Tuning a minibinder against RNA 2',3'-cyclic phosphodiesterase

The starting design is a 66-residue helical minibinder set against RNA 2',3'-cyclic phosphodiesterase. Its second helix offers acidic side chains to the target's arginines and lysine, while its fourth helix and the preceding loop cover a surface of phenylalanines, histidines and more arginines.

The target sequence is: MPRLFTGLEIPEAVAAHLTTLRGGLSGARWIDPENYHVTLRFIGDVENGTAAEVHEALRRVRRGPFTLQLTGLDAFGGRKPHSIHASVQPSPALHALQAEHERLMQMIGLPPEGRRYSPHVMIARLRGVSAGSVAGYLEGRGGFMSMPFEVTQFVLFSARASTGGGPYVVEEEYPLEGG

The starting binder is: ELSLKEEMLLFLADAEASYKAGGGSNSEKLEFLQDLKEDIEEADDDDDVKKLDPDIMMYIMNEFMQ

Modelled complex:
Amino acid sequence: MPRLFTGLEIPEAVAAHLTTLRGGLSGARWIDPENYHVTLRFIGDVENGTAAEVHEALRRVRRGPFTLQLTGLDAFGGRKPHSIHASVQPSPALHALQAEHERLMQMIGLPPEGRRYSPHVMIARLRGVSAGSVAGYLEGRGGFMSMPFEVTQFVLFSARASTGGGPYVVEEEYPLEGG
Amino acid sequence: ELSLKEEMLLFLADAEASYKAGGGSNSEKLEFLQDLKEDIEEADDDDDVKKLDPDIMMYIMNEFMQ
């Protein structure tokens, strides 16, 4: 069964900038730069027929390109942090695209996501790292800000081969040419 | 109706059960899973800090649920 999600690729220059954040935190499992992404909609395991319906729904999206910028670093998890990420500067266009993906997936019969959308780029999964160590890591890097970048397409990814942050396979690309 | 905390704990419990039923015993994976469970159990309410990130959910599905 395909294991799917929709998302945005990170341009090579921005990915290179993110790699400068690697290191300095024992127990971090740093994500390979080719697997950096912004998730739009988690889909999960679906039958091939449903995967075809996902593709047909997504190809009907008619939205223009928009600009994003990564700003700030943070962690998910409380006393036992489990990941480090770069945050995405608020973007009405990004949230509108995500909301359309949510609506389209529900229309083909997928269950609602049920989470508030919080766009980010995961850069590390954490193993046995204390909240204090994470706070120390973040303190030195709180000023992170990427160059702005243009989003000109979204992608249907397959996660079936992933071993904790990749590899993700591009199944389909959907240009943002309309508006 | 289950709270988000209850849903996430159920997902992790199902993943652990599936992994062990398949003969899984990798201590690093089980420690990571336990750390996630403890973080969620210690939360007092449902907020975005308690949600499993989709990338973490995909990791759990790939490594524990076959």
């Amino acid at each position: 069964m395909p294991r799917l999600f929709t998302g945005l690729e990170i341009p090579e220059a921005v990915a290179a900038h993110l790699t400068t954040l690697r290191g300095g935190l024992s127990g971090a499992r740093w994500i390979d730069p080719e697997n950096y992404h912004v998730t739009l909609r988690f889909i999960g395991d679906v039958e091939n027929g449903t995967a075809a319906e996902v593709h047909e729904a997504l190809r009907r999206v008619r939205r223009g390109p928009f600009t994003l910028q990564l700003t700030g670093l943070d962690a998910f998890g409380g006393r036992k942090p489990h990941s480090i990420h770069a945050s995405v500067q608020p973007s009405p266009a990004l949230h509108a695209l995500q909301a359309e993906h949510e609506r389209l997936m529900q229309m083909i019969g997928l269950p609602p996501e049920g989470r508030r959308y919080s766009p980010h780029v995961m850069i590390a999964r954490l193993r046995g790292v204390s909240a204090g160590s994470v706070a120390g890591y973040l303190e030195g890097r709180g000023g992170f800000m990427s160059m702005p970048f243009e989003v000109t397409q979204f992608v249907l990814f397959s996660a079936r081969a992933s071993t904790g942050g990749g590899p993700y396979v591009v199944e389909e690309e959907y240009p943002l040419e309309g508006g | 109706e289950l709270s988000l905390k209850e849903e996430m704990l159920l997902f992790l419990a199902d993943a652990e059960a599936s992994y062990k039923a398949g003969g899984g015993s990798n201590s690093e994976k089980l420690e990571f899973l336990q750390d996630l469970k403890e973080d969620i159990e210690e939360a007092d309410d449902d907020d975005d800090v308690k949600k499993l990130d989709p990338d973490i959910m995909m990791y759990i599905m790939n490594e524990f649920m076959q």

All structures and binding effects here are computed, and none has been tested experimentally. Each step makes one or two swaps in the current lead, the best binder so far, and is judged against it.

The first step is D55S, and predicted affinity is lower. In the binder's loop, Asp55 hydrogen bonds to the target's His37 and rests against its Met122. With serine, the model cannot place the binder reliably, which suggests that a small neutral hydroxyl is a poor substitute for the carboxylate.

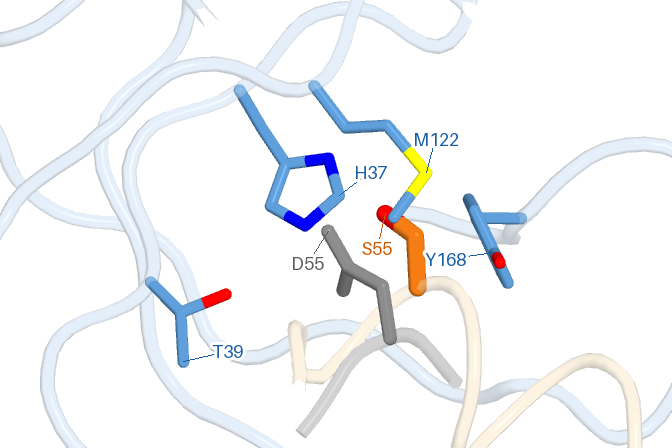
D55S, with the old side chain in gray, the new one in orange, and target residues His37, Thr39, Met122 and Tyr168 in blue. Each close-up shows one of several predicted models, with close polar atoms joined by dashes; the discussion ignores those that don't recur across predictions.

L36N, in the second helix, comes out behind in the prediction. Leu36 leans on the target's His82, while the asparagine variant has no dependable placement. A polar amide may disturb that contact or the binder's own hydrophobic packing.

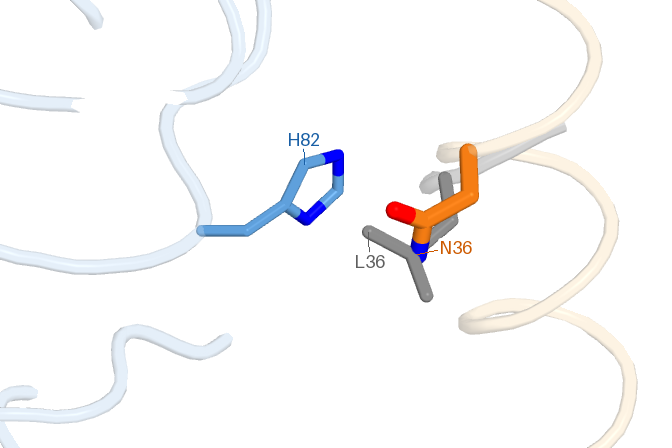
L36N beside the target's His82.

The loop swap L52F leaves predicted binding about the same. Leu52 hydrogen bonds to the target's Arg115 through its backbone. Phenylalanine instead meets target Gly77, and the binder's Asp53 takes over the bond to Arg115. Gains and losses appear to cancel, and leucine stays.

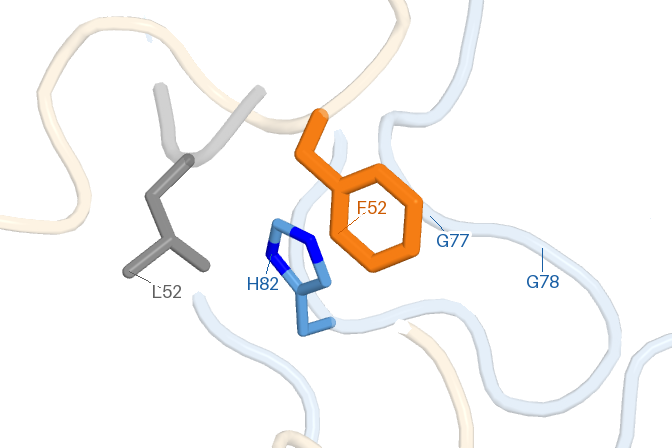
L52F near target Gly77, Gly78 and His82, with the old binder overlaid on the new pose.

With D53E, the design is predicted to bind more weakly. Asp53 nestles among the target's Phe76, His120 and Met122, hydrogen bonding to the histidine. Glutamate keeps the charge but yields no trustworthy complex, so its extra length is probably the difficulty.

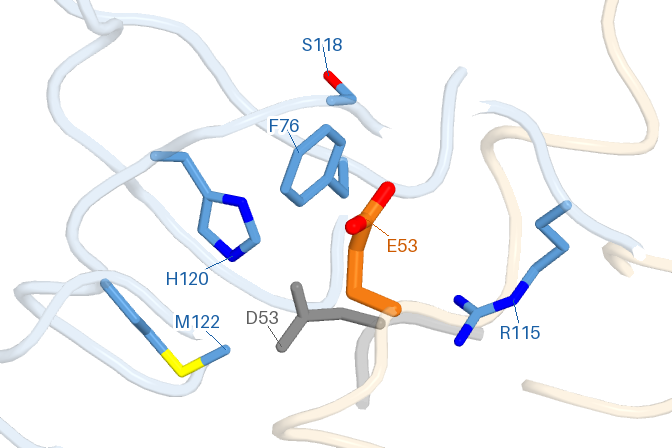
D53E among target Phe76, His120 and Met122.

Pairing D48R with P54Q makes the design less likely to bind, by the model. Asp48, in the third helix, has no consistent target contact, while the loop's Pro54 touches the target's Phe42. The variant's placement is uncertain. Losing proline's rigidity or adding positive charge near a basic target could each be responsible.

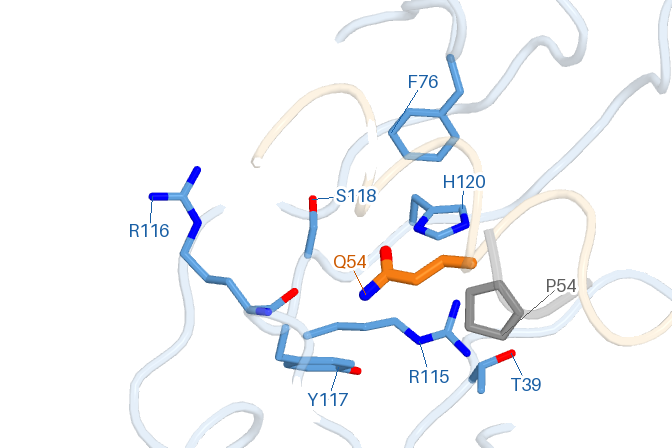
P54Q near target Phe76, Arg115 and His120, with the variant overlaid on the earlier pose.

D48E makes little difference to predicted affinity. Neither acid holds a lasting contact with the target, so a longer side chain seems to have little to act on. The starting design remains the current lead.

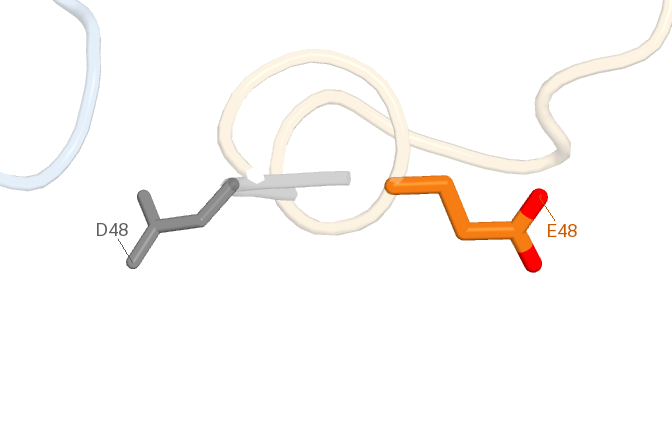
D48E, with the old binder overlaid on the new pose and no target residue close enough to draw.

Next come K50D and M57R, and the pair is predicted to bind more tightly. Lys50, in the third helix, has no regular partner, but Asp50 forms a salt bridge with the target's Arg116 and hydrogen bonds to that residue's backbone. Its own backbone bonds to target Arg115. In the fourth helix, Met57 lies against that same Arg115, whereas Arg57 lies against target Phe42. An acid plausibly suits adjacent arginines better than lysine does, though neither swap is tested alone. Both enter the current lead.

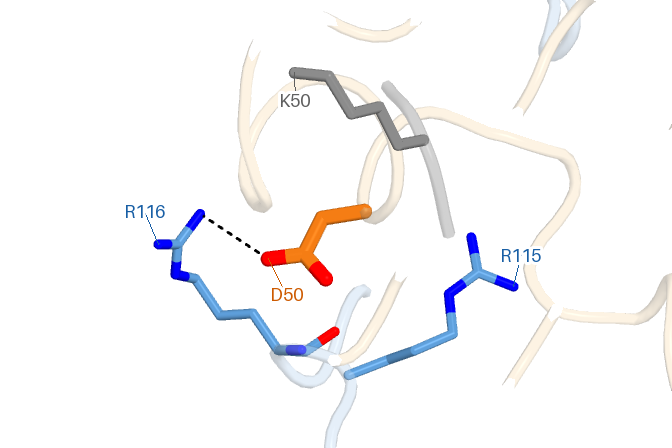
K50D beside target Arg115 and Arg116, with the old binder overlaid on the new pose.

D35E comes out level in the prediction. In the current lead, Asp35 on the second helix only grazes the target's Lys80, and glutamate does no more despite its reach. The swap is not kept.

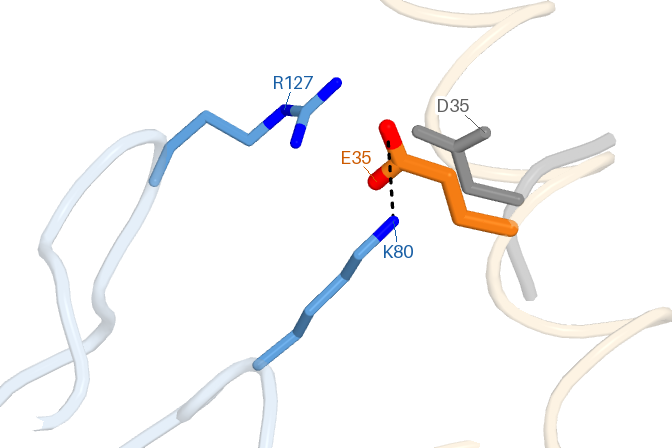
D35E with target Lys80 and Arg127.

Combining E28Y and D39Q sends predicted affinity far lower. Glu28 makes only slight contact with the target's Arg127, but Asp39 forms a salt bridge with its Lys80. Without these second-helix acids, the model finds no convincing arrangement. Lost charge complementarity is a reasonable guess, although tyrosine's bulk could also matter.

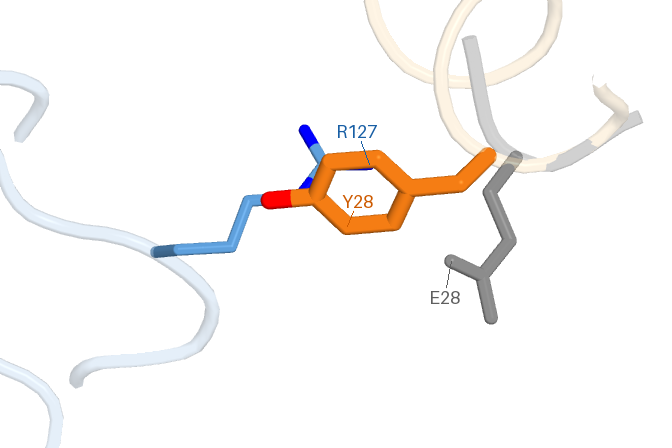
E28Y near target Arg127, with the variant overlaid on the earlier pose.

N62E, in the fourth helix, comes out ahead in the prediction. Asn62 hydrogen bonds to the target's Arg3 and Ser162. Glutamate keeps the serine bond and reaches other target partners, forming a salt bridge with Arg125, touching Gly164, and hydrogen bonding to Tyr168 and the backbone of Gly165. A positive charge surrounded by hydrogen bond donors is a natural home for a carboxylate, which likely explains the gain. The swap is carried forward.

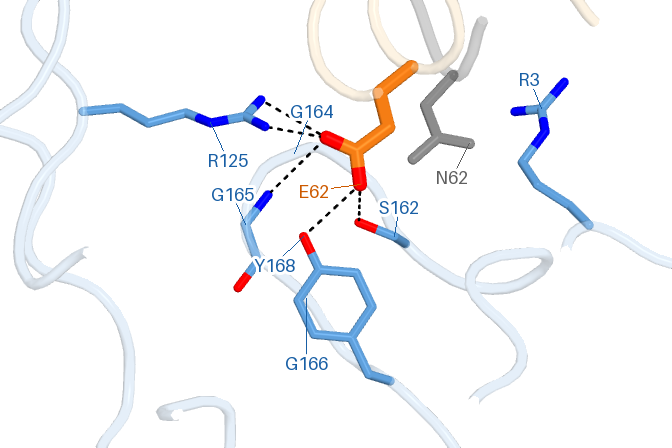
N62E among target Arg3, Arg125, Ser162, Gly165 and Tyr168.

At the binder's C-terminus, Q66V is predicted to bind about as well. Gln66 bonds to the target's Arg160 through its backbone, while valine merely brushes target Arg3, Asp45 and Arg160. This side chain appears to matter little, and glutamine stays.

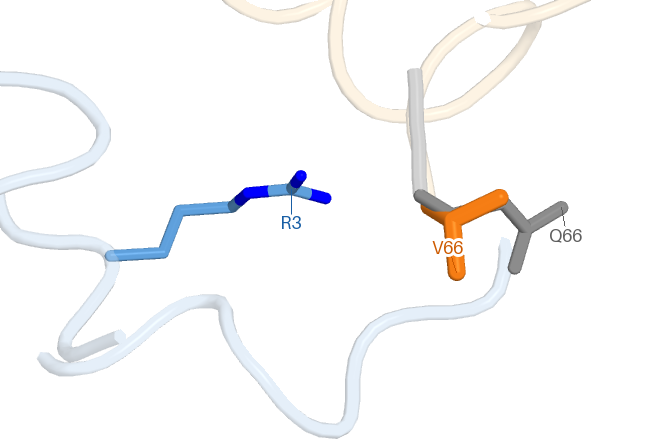
Q66V near the target's Arg3.

In the first helix, L4E is predicted to bind worse. Leu4 sits against the target's Gly114 and Arg115. Glutamate preserves those contacts but brings its negative charge close to target Glu113. Repulsion is the likely cost, since even an arginine-rich surface has acidic spots.

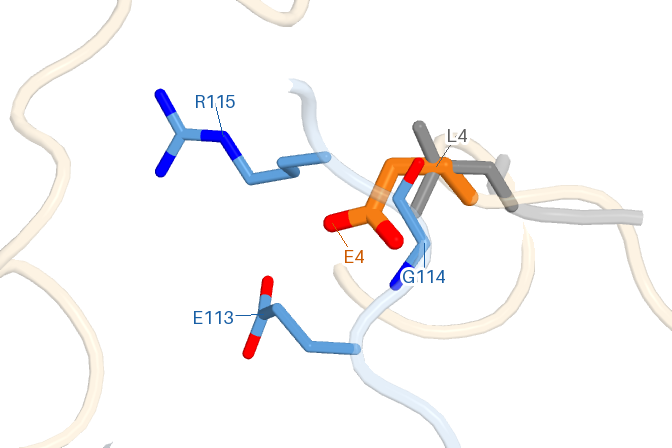
L4E beside target Glu113, Gly114 and Arg115.

L4Q together with M61K falls far behind in the prediction. Gln4 retains only a faint touch on the target's Gly114. In the fourth helix, Met61 spreads across target Arg3, Phe42, Gly44 and Asp45, whereas lysine keeps just the Phe42 packing and bonds to Arg3 through its backbone. Both swaps trade a hydrophobic side chain for a polar one and lose packing, so either or both may be to blame.

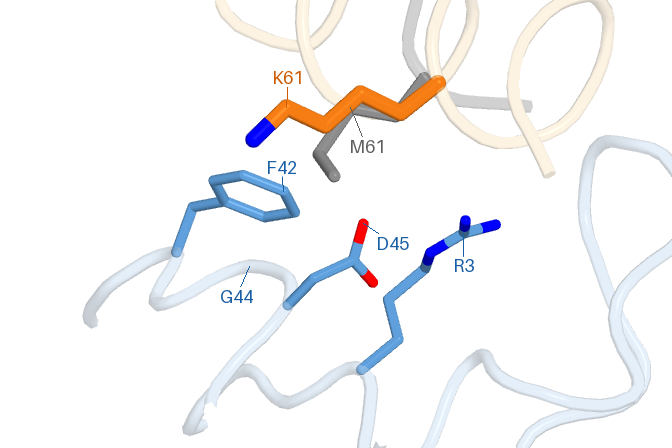
M61K with target Arg3, Phe42, Gly44 and Asp45.

E62R leaves the design far less likely to bind, by the model. Glu62 ties together the target's Arg125, Ser162, Gly165 and Tyr168, and the arginine variant cannot be positioned with any certainty. A bulky positive group presumably repels Arg125 and cannot accept the hydrogen bonds that glutamate does.

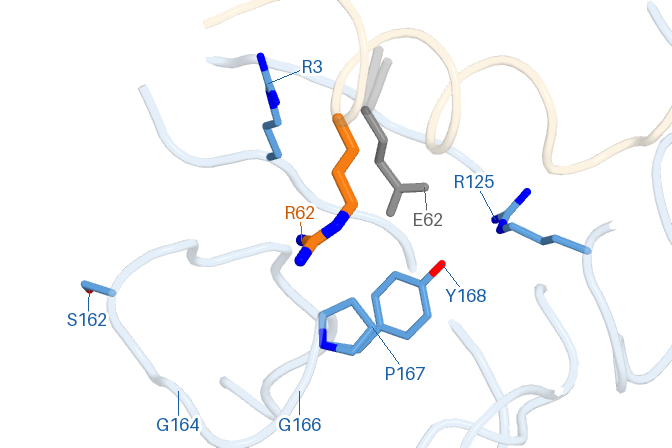
E62R among target Arg3, Arg125, Ser162 and Tyr168.

With Y59I, predicted affinity is higher. Tyr59, on the fourth helix, rests against the target's Arg125, and isoleucine keeps that contact while adding target Met122. Elsewhere, the binder's Leu36 regains target His82 and its Val49 engages target Arg115. A compact hydrophobic side chain may let the surfaces settle together better than the large ring does. Ile59 joins the current lead.

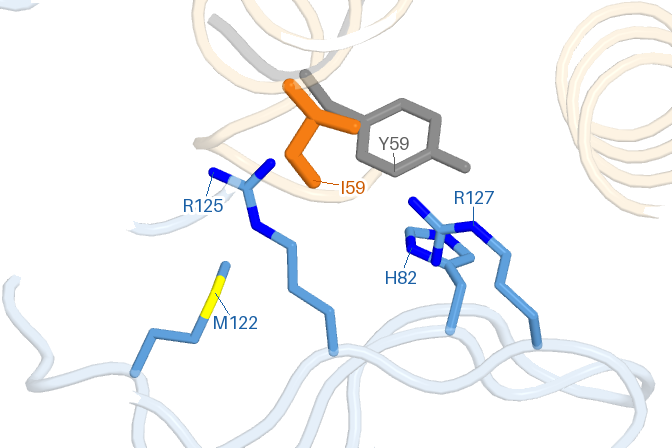
Y59I with target His82, Met122, Arg125 and Arg127.

D39S plus K51F leaves the prediction essentially unchanged. By now Asp39 only skims the target's Gly77, and serine is similarly peripheral. Lys51, in the third helix, has no stable partner, while phenylalanine meets target Gly77 and bonds to target His82 through its backbone. Contacts lost at the binder's Leu36, Val49 and Asp50 may offset this, and neither swap is kept.

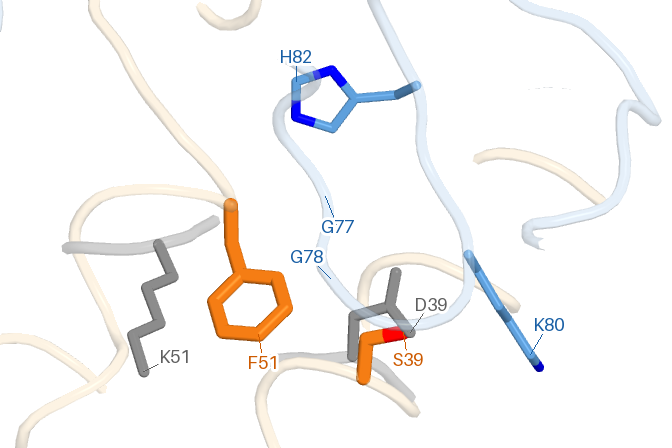
K51F and D39S near target Gly77, Lys80 and His82, with the old binder overlaid on the new pose.

S3T with P54G is predicted to bind more weakly. Binder position 3 makes no sustained target contact with either side chain. Pro54 now fits against the target's Phe76 and His120 and bonds to its Arg115 through the backbone, and glycine hardly reaches any of them. Lost packing and a floppier loop are plausible causes, though the swaps are not separated.

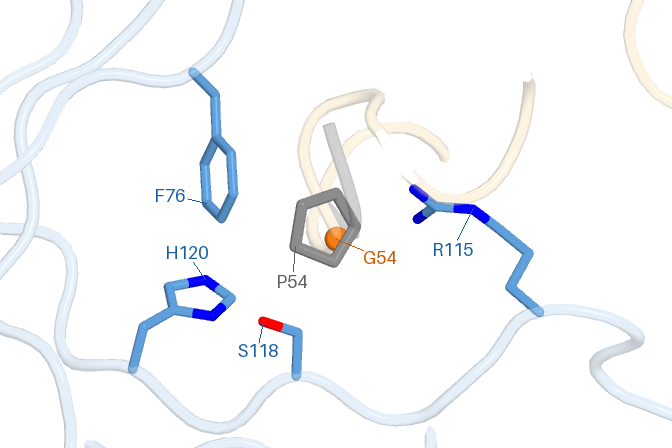
P54G with target Phe76, Arg115, Ser118 and His120.

The best design overall carries K50D, M57R, Y59I and N62E. It is predicted to bind far better than the start, and its interface is modeled with confidence.

Its sequence is: ELSLKEEMLLFLADAEASYKAGGGSNSEKLEFLQDLKEDIEEADDDDDVDKLDPDIRMIIMEEFMQ

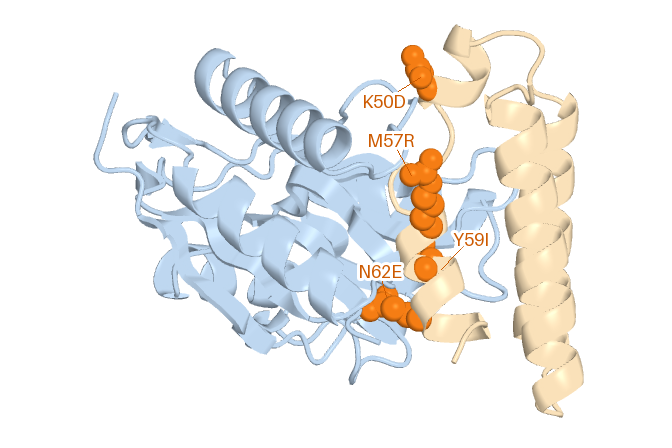
The final complex, with the target in pale blue, the binder in pale orange and the changed side chains as orange spheres.

The predictions favor a binder with acids placed against this target's arginines. The clearest case is glutamate at binder position 62, meeting target Arg125 and nearby hydrogen bond donors. Aspartate at 50, facing target Arg116, is favored in combination with arginine at 57. The fourth helix also supplies hydrophobic contact, with isoleucine preferred to tyrosine at 59, against target Met122, and methionines at 58 and 61 covering target Phe42. In the binder's loop, Asp53, Pro54 and Asp55 are best left alone, as every variant that alters one is predicted to bind worse.

The predictions argue against a positive charge at binder position 62, an acid at 4 near target Glu113, and asparagine in place of Leu36. They also disfavor making positions 4 and 61 polar together, or removing the acids at 28 and 39 together. Overall they favor an intact loop and snug hydrophobic packing, with negative charge added where a positive partner is within reach.